Interviewer: The surface this antibody Fv covers is a mostly helical patch, rich in charged side chains, on a transposon-transfer assisting protein from Eubacteriales.

The target sequence is: MAKIQFEQDEYLTMAMFEDKTRTKTMQGMRECLQFIKEDQELTEIVKSTIRKMKSITDEEFKAIDLAPYKQEEGES

The starting binder is: VH: QVQLQQPGAELVKPGASVRLSCKASGYSLKNRAIYWVRQRPGQGLQSIGGILTDSGATNFNERFKTKATLTVDKSSSIAYLQLNSLTSEDSAVYYCTRNDYDDDDKLVGYWGQGTLVTVSA VL: DIQMTQTTSSLSASLGDRVTISCRASQDIEDYLNWYQQKPDGTVKLLIYYANELGSGVSSRFSGSGSGTDYSLTIKNLEQEDIATYFCQQDSEGPRTFGGGTKLEIK

Predicted structure:
Amino acid sequence: MAKIQFEQDEYLTMAMFEDKTRTKTMQGMRECLQFIKEDQELTEIVKSTIRKMKSITDEEFKAIDLAPYKQEEGES
Amino acid sequence: QVQLQQPGAELVKPGASVRLSCKASGYSLKNRAIYWVRQRPGQGLQSIGGILTDSGATNFNERFKTKATLTVDKSSSIAYLQLNSLTSEDSAVYYCTRNDYDDDDKLVGYWGQGTLVTVSA
Amino acid sequence: DIQMTQTTSSLSASLGDRVTISCRASQDIEDYLNWYQQKPDGTVKLLIYYANELGSGVSSRFSGSGSGTDYSLTIKNLEQEDIATYFCQQDSEGPRTFGGGTKLEIK
Repeated sequence: MAKIQFEQDEYLTMAMFEDKTRTKTMQGMRECLQFIKEDQELTEIVKSTIRKMKSITDEEFKAIDLAPYKQEEGES
Repeated sequence: QVQLQQPGAELVKPGASVRLSCKASGYSLKNRAIYWVRQRPGQGLQSIGGILTDSGATNFNERFKTKATLTVDKSSSIAYLQLNSLTSEDSAVYYCTRNDYDDDDKLVGYWGQGTLVTVSA
Repeated sequence: DIQMTQTTSSLSASLGDRVTISCRASQDIEDYLNWYQQKPDGTVKLLIYYANELGSGVSSRFSGSGSGTDYSLTIKNLEQEDIATYFCQQDSEGPRTFGGGTKLEIK
């Protein structure tokens, strides 16, 4: 398998849920997924992110630079 | 170290409501839920529902949708289960629980000691 | 809600035995299946998560298997401390649901 590439909204998702490890980050996504009411678009983005994260290693996850995707939680 | 603290017992009358507390001690991680489980005497574990501690979003097992309400006080780290219109069928032990990974990337189940609710005239 | 079924409610076995407990889901749960042990005193412990991963501090005498809708917990070399009720639970789709439990007794 070639290197897994994430879509921009998937990188944003990883940045939003970023925790100390790949497994802890996925756990946060998994738990939130069970509470997303009828938002089909968001549900599909989160599920796709989890699938891709399951297919990479902890080292590959740690190498991802999420800083560009971490924005202040201000509304603009 | 996550700990979930619950009061030991509540005695209530039929038709009343009760609010059960679950205080999380230790540092609470964002994007995590608290789940509630009922166990009647001699019966199995029944999931009631869960609540995300950050947003307050909830889900409920169908049989509890009108019986139960879940809330969280973020400032005190206390989750609440409110049970309405109690009958003797609601007499049970009620647990709060959460799962999270430890430092060795192994999942741990954290459970409160449970609150025994007795519904008696 | 996803229904979880454990058709065997009670099981008797001897020390040293190998026992297997079955669990069936009403739909594909994609290996998001946990197993819990509840001792007679009420204490609950996570044994297996993600169908076959050992929980923290859990003996390798326990193992999980299965996929799709059919899952199993195996206990090798049964010991006295294994007297308990065993529950499967799915995390594939909210809300969480448990199986009805299988009580293990030593004869």

Designer: Every structure and outcome here is computed, with no experimental confirmation. Heavy-chain residues carry H:, light-chain residues L:, and target residues no prefix. Numbering runs sequentially along each chain.

Interviewer: Take G to N at position L:94, in CDR-L3, where glycine only grazes Q34. Should this substitution be avoided?

Designer: Yes, predicted binding drops. Asparagine packs against Q34 and hydrogen-bonds with it, so the contacts don't explain the decline.

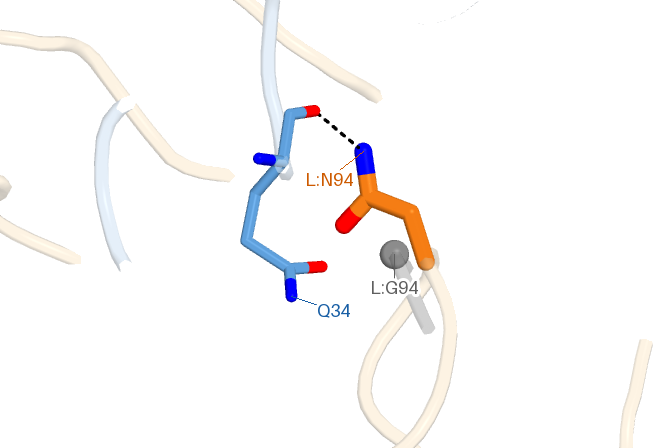
G to N at position L:94 beside Q34, with the old side chain gray, the new one orange and target residues blue. Throughout, dashed lines are the polar contacts of just the one model drawn; some don't hold up in repeat predictions, and the text doesn't count them.

Interviewer: Is L to R at position H:29 bad news? This CDR-H1 leucine has no stable target contact.

Designer: Yes, for predicted binding. Arginine forms a salt bridge with D19, but H:N31 loses F17 and H:R32 loses K24 and Q27. Disturbing the loop may outweigh the gain.

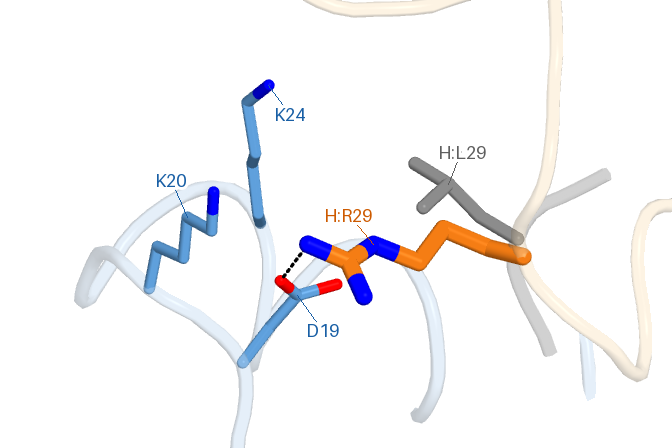
L to R at position H:29, with D19, K20 and K24.

Interviewer: Is G to Q at position L:94, the glycine skimming Q34, expected to increase affinity?

Designer: No, a decrease is expected, although glutamine reaches Q34 and K37. With both amides faring worse, the loop may depend on glycine's backbone freedom.

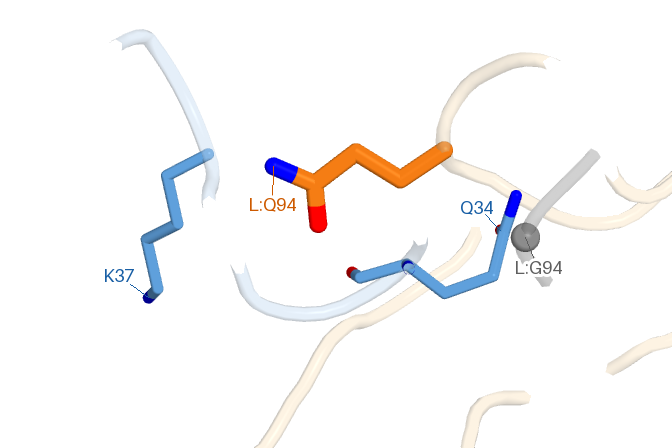
G to Q at position L:94, with Q34 and K37.

Interviewer: Weaker or stronger with G to Y at position H:50? This CDR-H2 glycine lightly touches F35.

Designer: Much weaker, by prediction, with no reliable bound arrangement. There is probably too little room for tyrosine's ring.

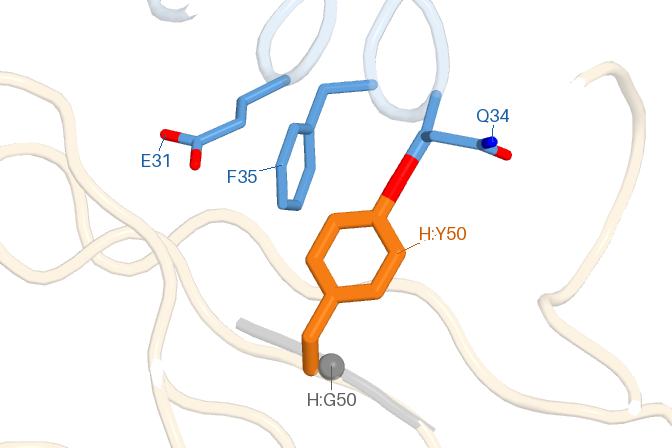
G to Y at position H:50, with E31, Q34 and F35.

Interviewer: Would L to T at position H:52 count as affinity maturation? This CDR-H2 leucine rests against F35.

Designer: No, it erodes predicted affinity. Threonine still meets F35, but H:R32 loses K24 and Q27. A short, polar side chain probably covers the aromatic ring less well.

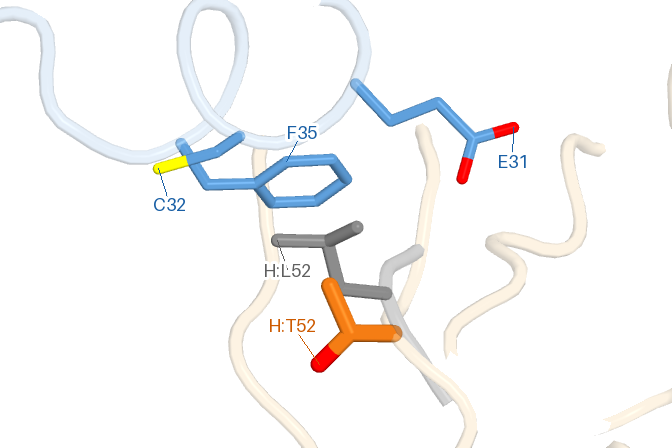
T replacing L at position H:52, with E31, C32 and F35.

Interviewer: In CDR-H1, H:R32 makes a salt bridge with D19, hydrogen-bonds to the K24 backbone and lies against Q27. Pick the word for R to V at position H:32: stronger or weaker?

Designer: Weaker, as modelled. Valine gives up those contacts and merely brushes E31, having neither arginine's charge nor its reach.

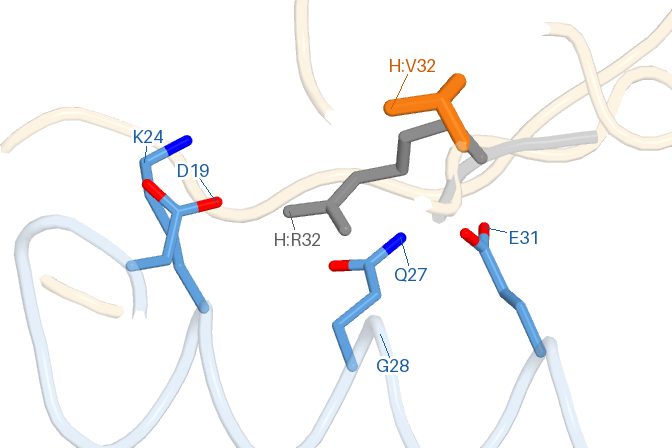
R to V at position H:32, with D19, K24, Q27, G28 and E31.

Interviewer: Should R to L at position H:32, replacing that same partner of D19, K24 and Q27, be avoided?

Designer: Yes, predicted binding falls. Leucine also just grazes E31, suggesting that hydrophobic bulk cannot replace arginine's polar interactions.

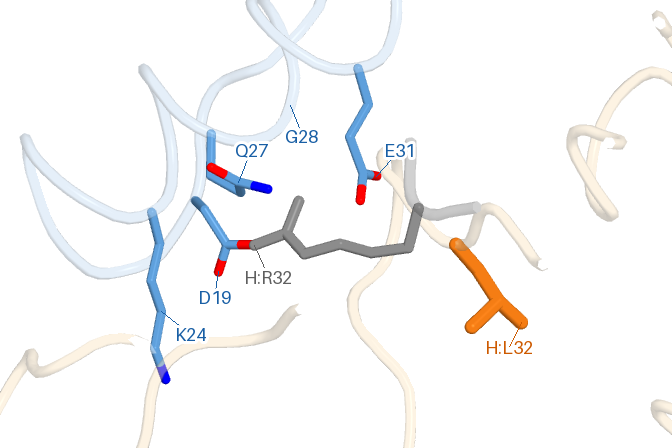
R to L at position H:32, with D19, K24, Q27, G28 and E31.

Interviewer: Is L to Y at position H:52, the leucine against F35, bad news?

Designer: No, the prediction is good news, and this variant becomes the current lead. Tyrosine packs against E31, C32 and F35 and hydrogen-bonds to the G28 backbone. Its broad ring probably covers this patch more fully.

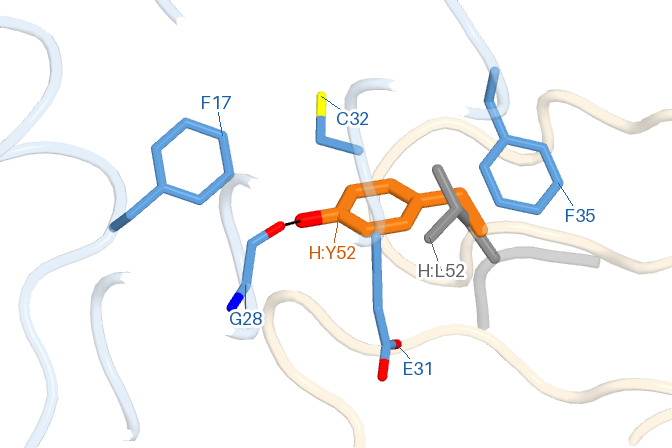
L to Y at position H:52, with F17, G28, E31, C32 and F35.

Interviewer: Now combine N to D at position H:31, A to Q at H:33, Y to Q at H:101 and G to T at L:94. H:N31 touches F17, H:A33 meets E31 and F35, H:Y101 in CDR-H3 lies along T23, K24 and Q27, and L:G94 grazes Q34. Is affinity expected to increase?

Designer: No, a large decrease is expected, and no dependable binding mode emerges. Glutamine might crowd F35 where alanine fits, but no single substitution can be blamed.

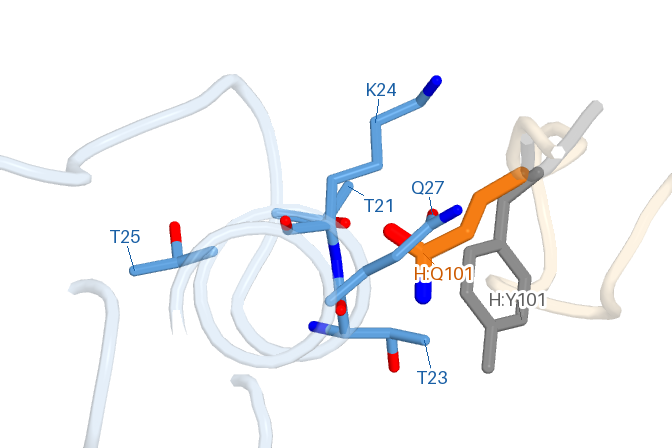
Y to Q at position H:101, laid onto the earlier design's pose, with T21, T23, K24, T25 and Q27.

Interviewer: Weaker or stronger with G to P at position H:50, where glycine has only a glancing contact with F35?

Designer: Stronger, by prediction, so it joins H:Y52 in the current lead. Proline packs against F35, plausibly filling a space too small for tyrosine. H:Y35 switches its hydrogen bond from Q34 to E31. H:Y52 loses G28 and E31, so those contacts seem dispensable.

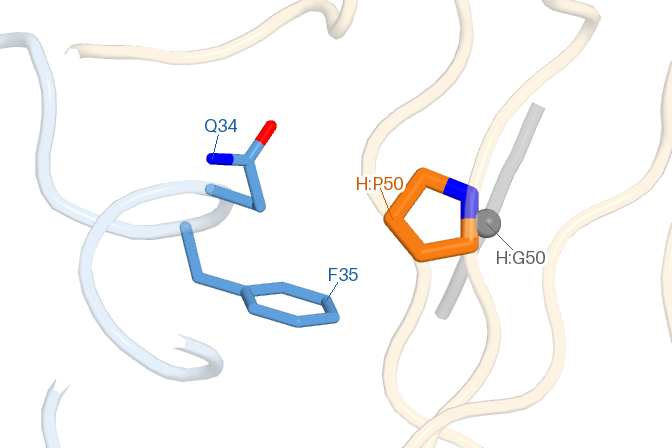
G to P at position H:50, with Q34 and F35.

Interviewer: Consider L to F at position H:29, N to D at H:31, Y to K at H:52 and Y to F at L:32. The old residues respectively skim D19 and K24, touch F17, touch F35, and lie against L33, K47 and I50. Is this affinity maturation?

Designer: No, predicted affinity stays about flat, and the current lead stands. H:F29 has no lasting contact, H:D31 brushes E31, and H:K52 still meets F35, perhaps through its long hydrocarbon stem. L:F32 keeps tyrosine's packing, suggesting the ring does that work. Gains and losses could be cancelling.

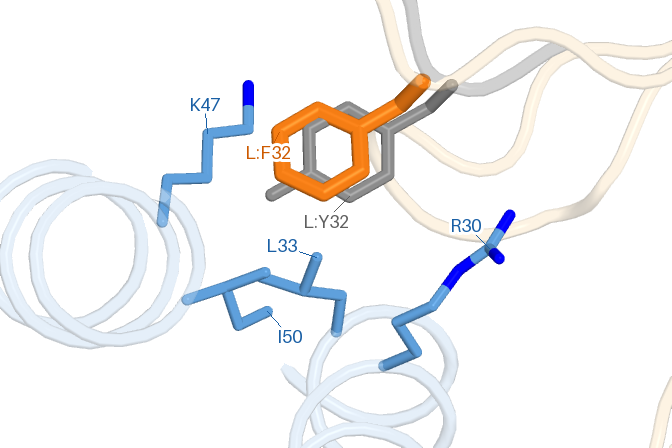
Y to F at position L:32, with R30, L33, K47 and I50.

Interviewer: Another variant has R to Q at position H:32, Y to R at H:52, Y to F at H:101 and E to D at L:30. H:R32 contacts D19, K24, Q27 and E31; H:Y52 contacts F35; H:Y101 contacts T23, K24 and Q27; and L:E30 pairs with K47. Which word fits, stronger or weaker?

Designer: Weaker, and by a large predicted margin. H:Q32 only skims E31, H:R52 keeps F35, H:F101 loses the K24 hydrogen bond, and L:D30 pairs with R51 instead. Losing the D19 salt bridge echoes earlier substitutions at H:32, but the cause isn't isolated.

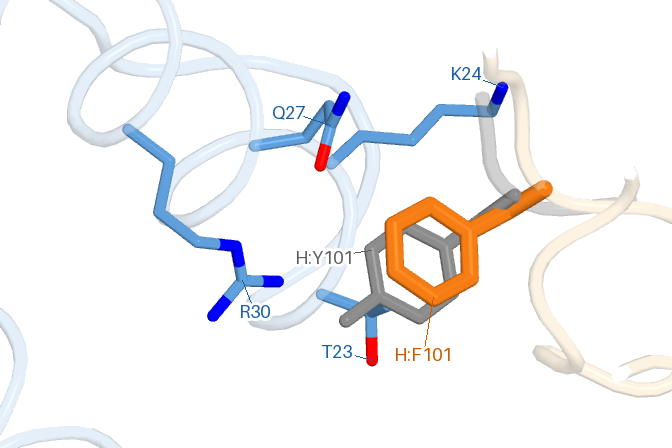
Y to F at position H:101, with T23, K24, Q27 and R30.

Interviewer: Should Y to V at position H:101 be avoided? Tyrosine packs against T23 and Q27 and has a backbone hydrogen bond with K24.

Designer: Not necessarily; it's about neutral in the prediction and isn't adopted. Valine packs against all three. H:D105 gains T21 while H:R32 loses K24 and Q27, possibly an even trade.

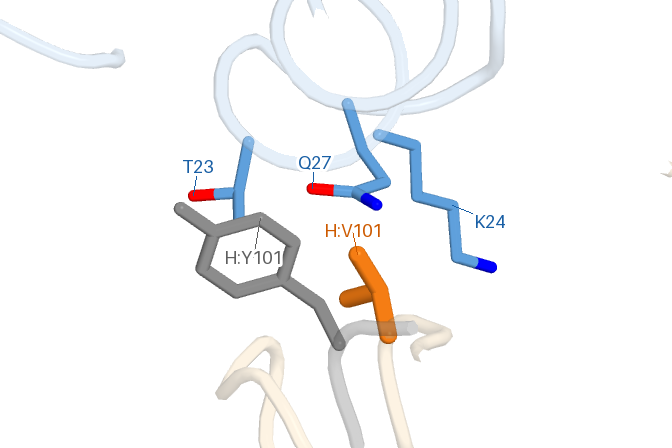
Y to V at position H:101, with T23, K24 and Q27.

Interviewer: Take Y to V at position H:101 together with L to V at H:107, Y to F at L:50 and R to N at L:96. H:Y101 meets T23, K24 and Q27, H:L107 grazes Q27 and R30, L:Y50 in CDR-L2 touches K54, and L:R96 has a backbone hydrogen bond with Q34. Is that bad news?

Designer: No, it's good news for predicted binding, and all four enter the current lead. H:V101 packs as it does alone, H:V107 brushes T23 and Q27, and L:N96 keeps the Q34 bond. L:F50 spans R30, I50 and K54, and L:N34 gains a hydrogen bond to R30. The light chain may sit more snugly. Since H:V101 alone is neutral, the others apparently contribute, but their shares are unknown.

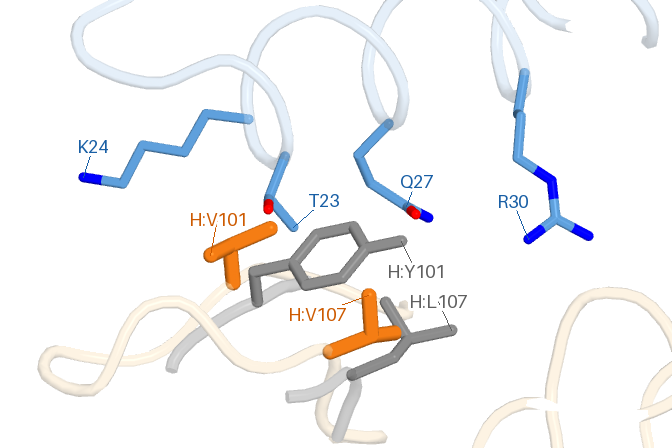
Y to V at position H:101 and L to V at position H:107, with T23, K24, Q27 and R30.

Interviewer: Is E to Q at position L:30 expected to increase affinity? This CDR-L1 glutamate forms a salt bridge with K47.

Designer: No, little change is expected, and glutamate stays. Glutamine hydrogen-bonds to K47, so a neutral polar partner seems sufficient.

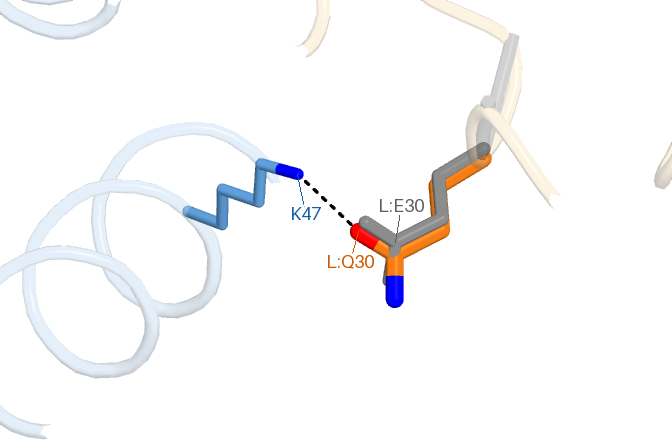
E to Q at position L:30, with K47.

Interviewer: Weaker or stronger with Y to D at position L:49, a framework tyrosine just within reach of R30?

Designer: Neither, as computed, so tyrosine stays. Aspartate forms a salt bridge with R30, but the cost of shedding water may offset it.

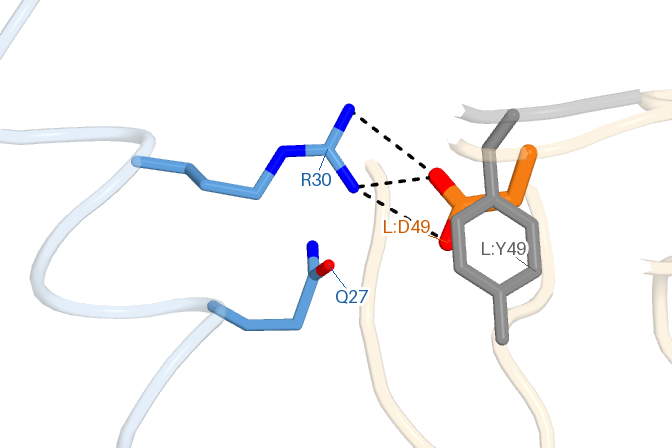
Y to D at position L:49, with Q27 and R30.

Interviewer: Which design is best overall?

Designer: The current lead, with H:P50, H:Y52, H:V101, H:V107, L:F50 and L:N96. It has a confidently modelled interface and far better predicted binding than the start.

Its sequence is: VH: QVQLQQPGAELVKPGASVRLSCKASGYSLKNRAIYWVRQRPGQGLQSIGPIYTDSGATNFNERFKTKATLTVDKSSSIAYLQLNSLTSEDSAVYYCTRNDVDDDDKVVGYWGQGTLVTVSA VL: DIQMTQTTSSLSASLGDRVTISCRASQDIEDYLNWYQQKPDGTVKLLIYFANELGSGVSSRFSGSGSGTDYSLTIKNLEQEDIATYFCQQDSEGPNTFGGGTKLEIK

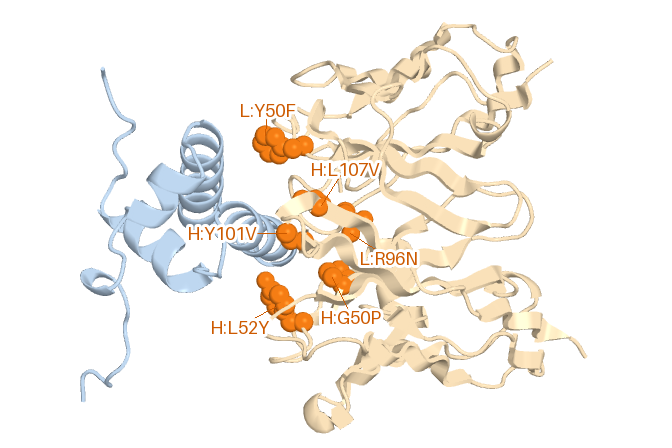
The whole final complex, with the target pale blue, the binder pale orange and side chains that differ from the start as orange spheres.

Interviewer: What does this target want from a binder?

Designer: The predictions favor close packing around F35, with compact proline at H:50 and broad tyrosine at H:52, alongside H:A33 and H:A57. They favor arginine at H:32 facing D19, and glycine at L:94, whose backbone hydrogen-bonds to that of L33.

Aromatic rings at L:32 and L:50 cover I50 and the stems of nearby basic residues. Around them, acidic L:D91, L:E53 and L:E93 pair with R30, K54 and K37, though these are never varied. H:101 accepts tyrosine or valine, and L:30 glutamate or glutamine.

The predictions argue against a bulky ring at H:50, threonine at H:52, arginine at H:29, and replacing H:R32 or L:G94. An extra hydrogen bond or salt bridge does not by itself ensure better predicted binding.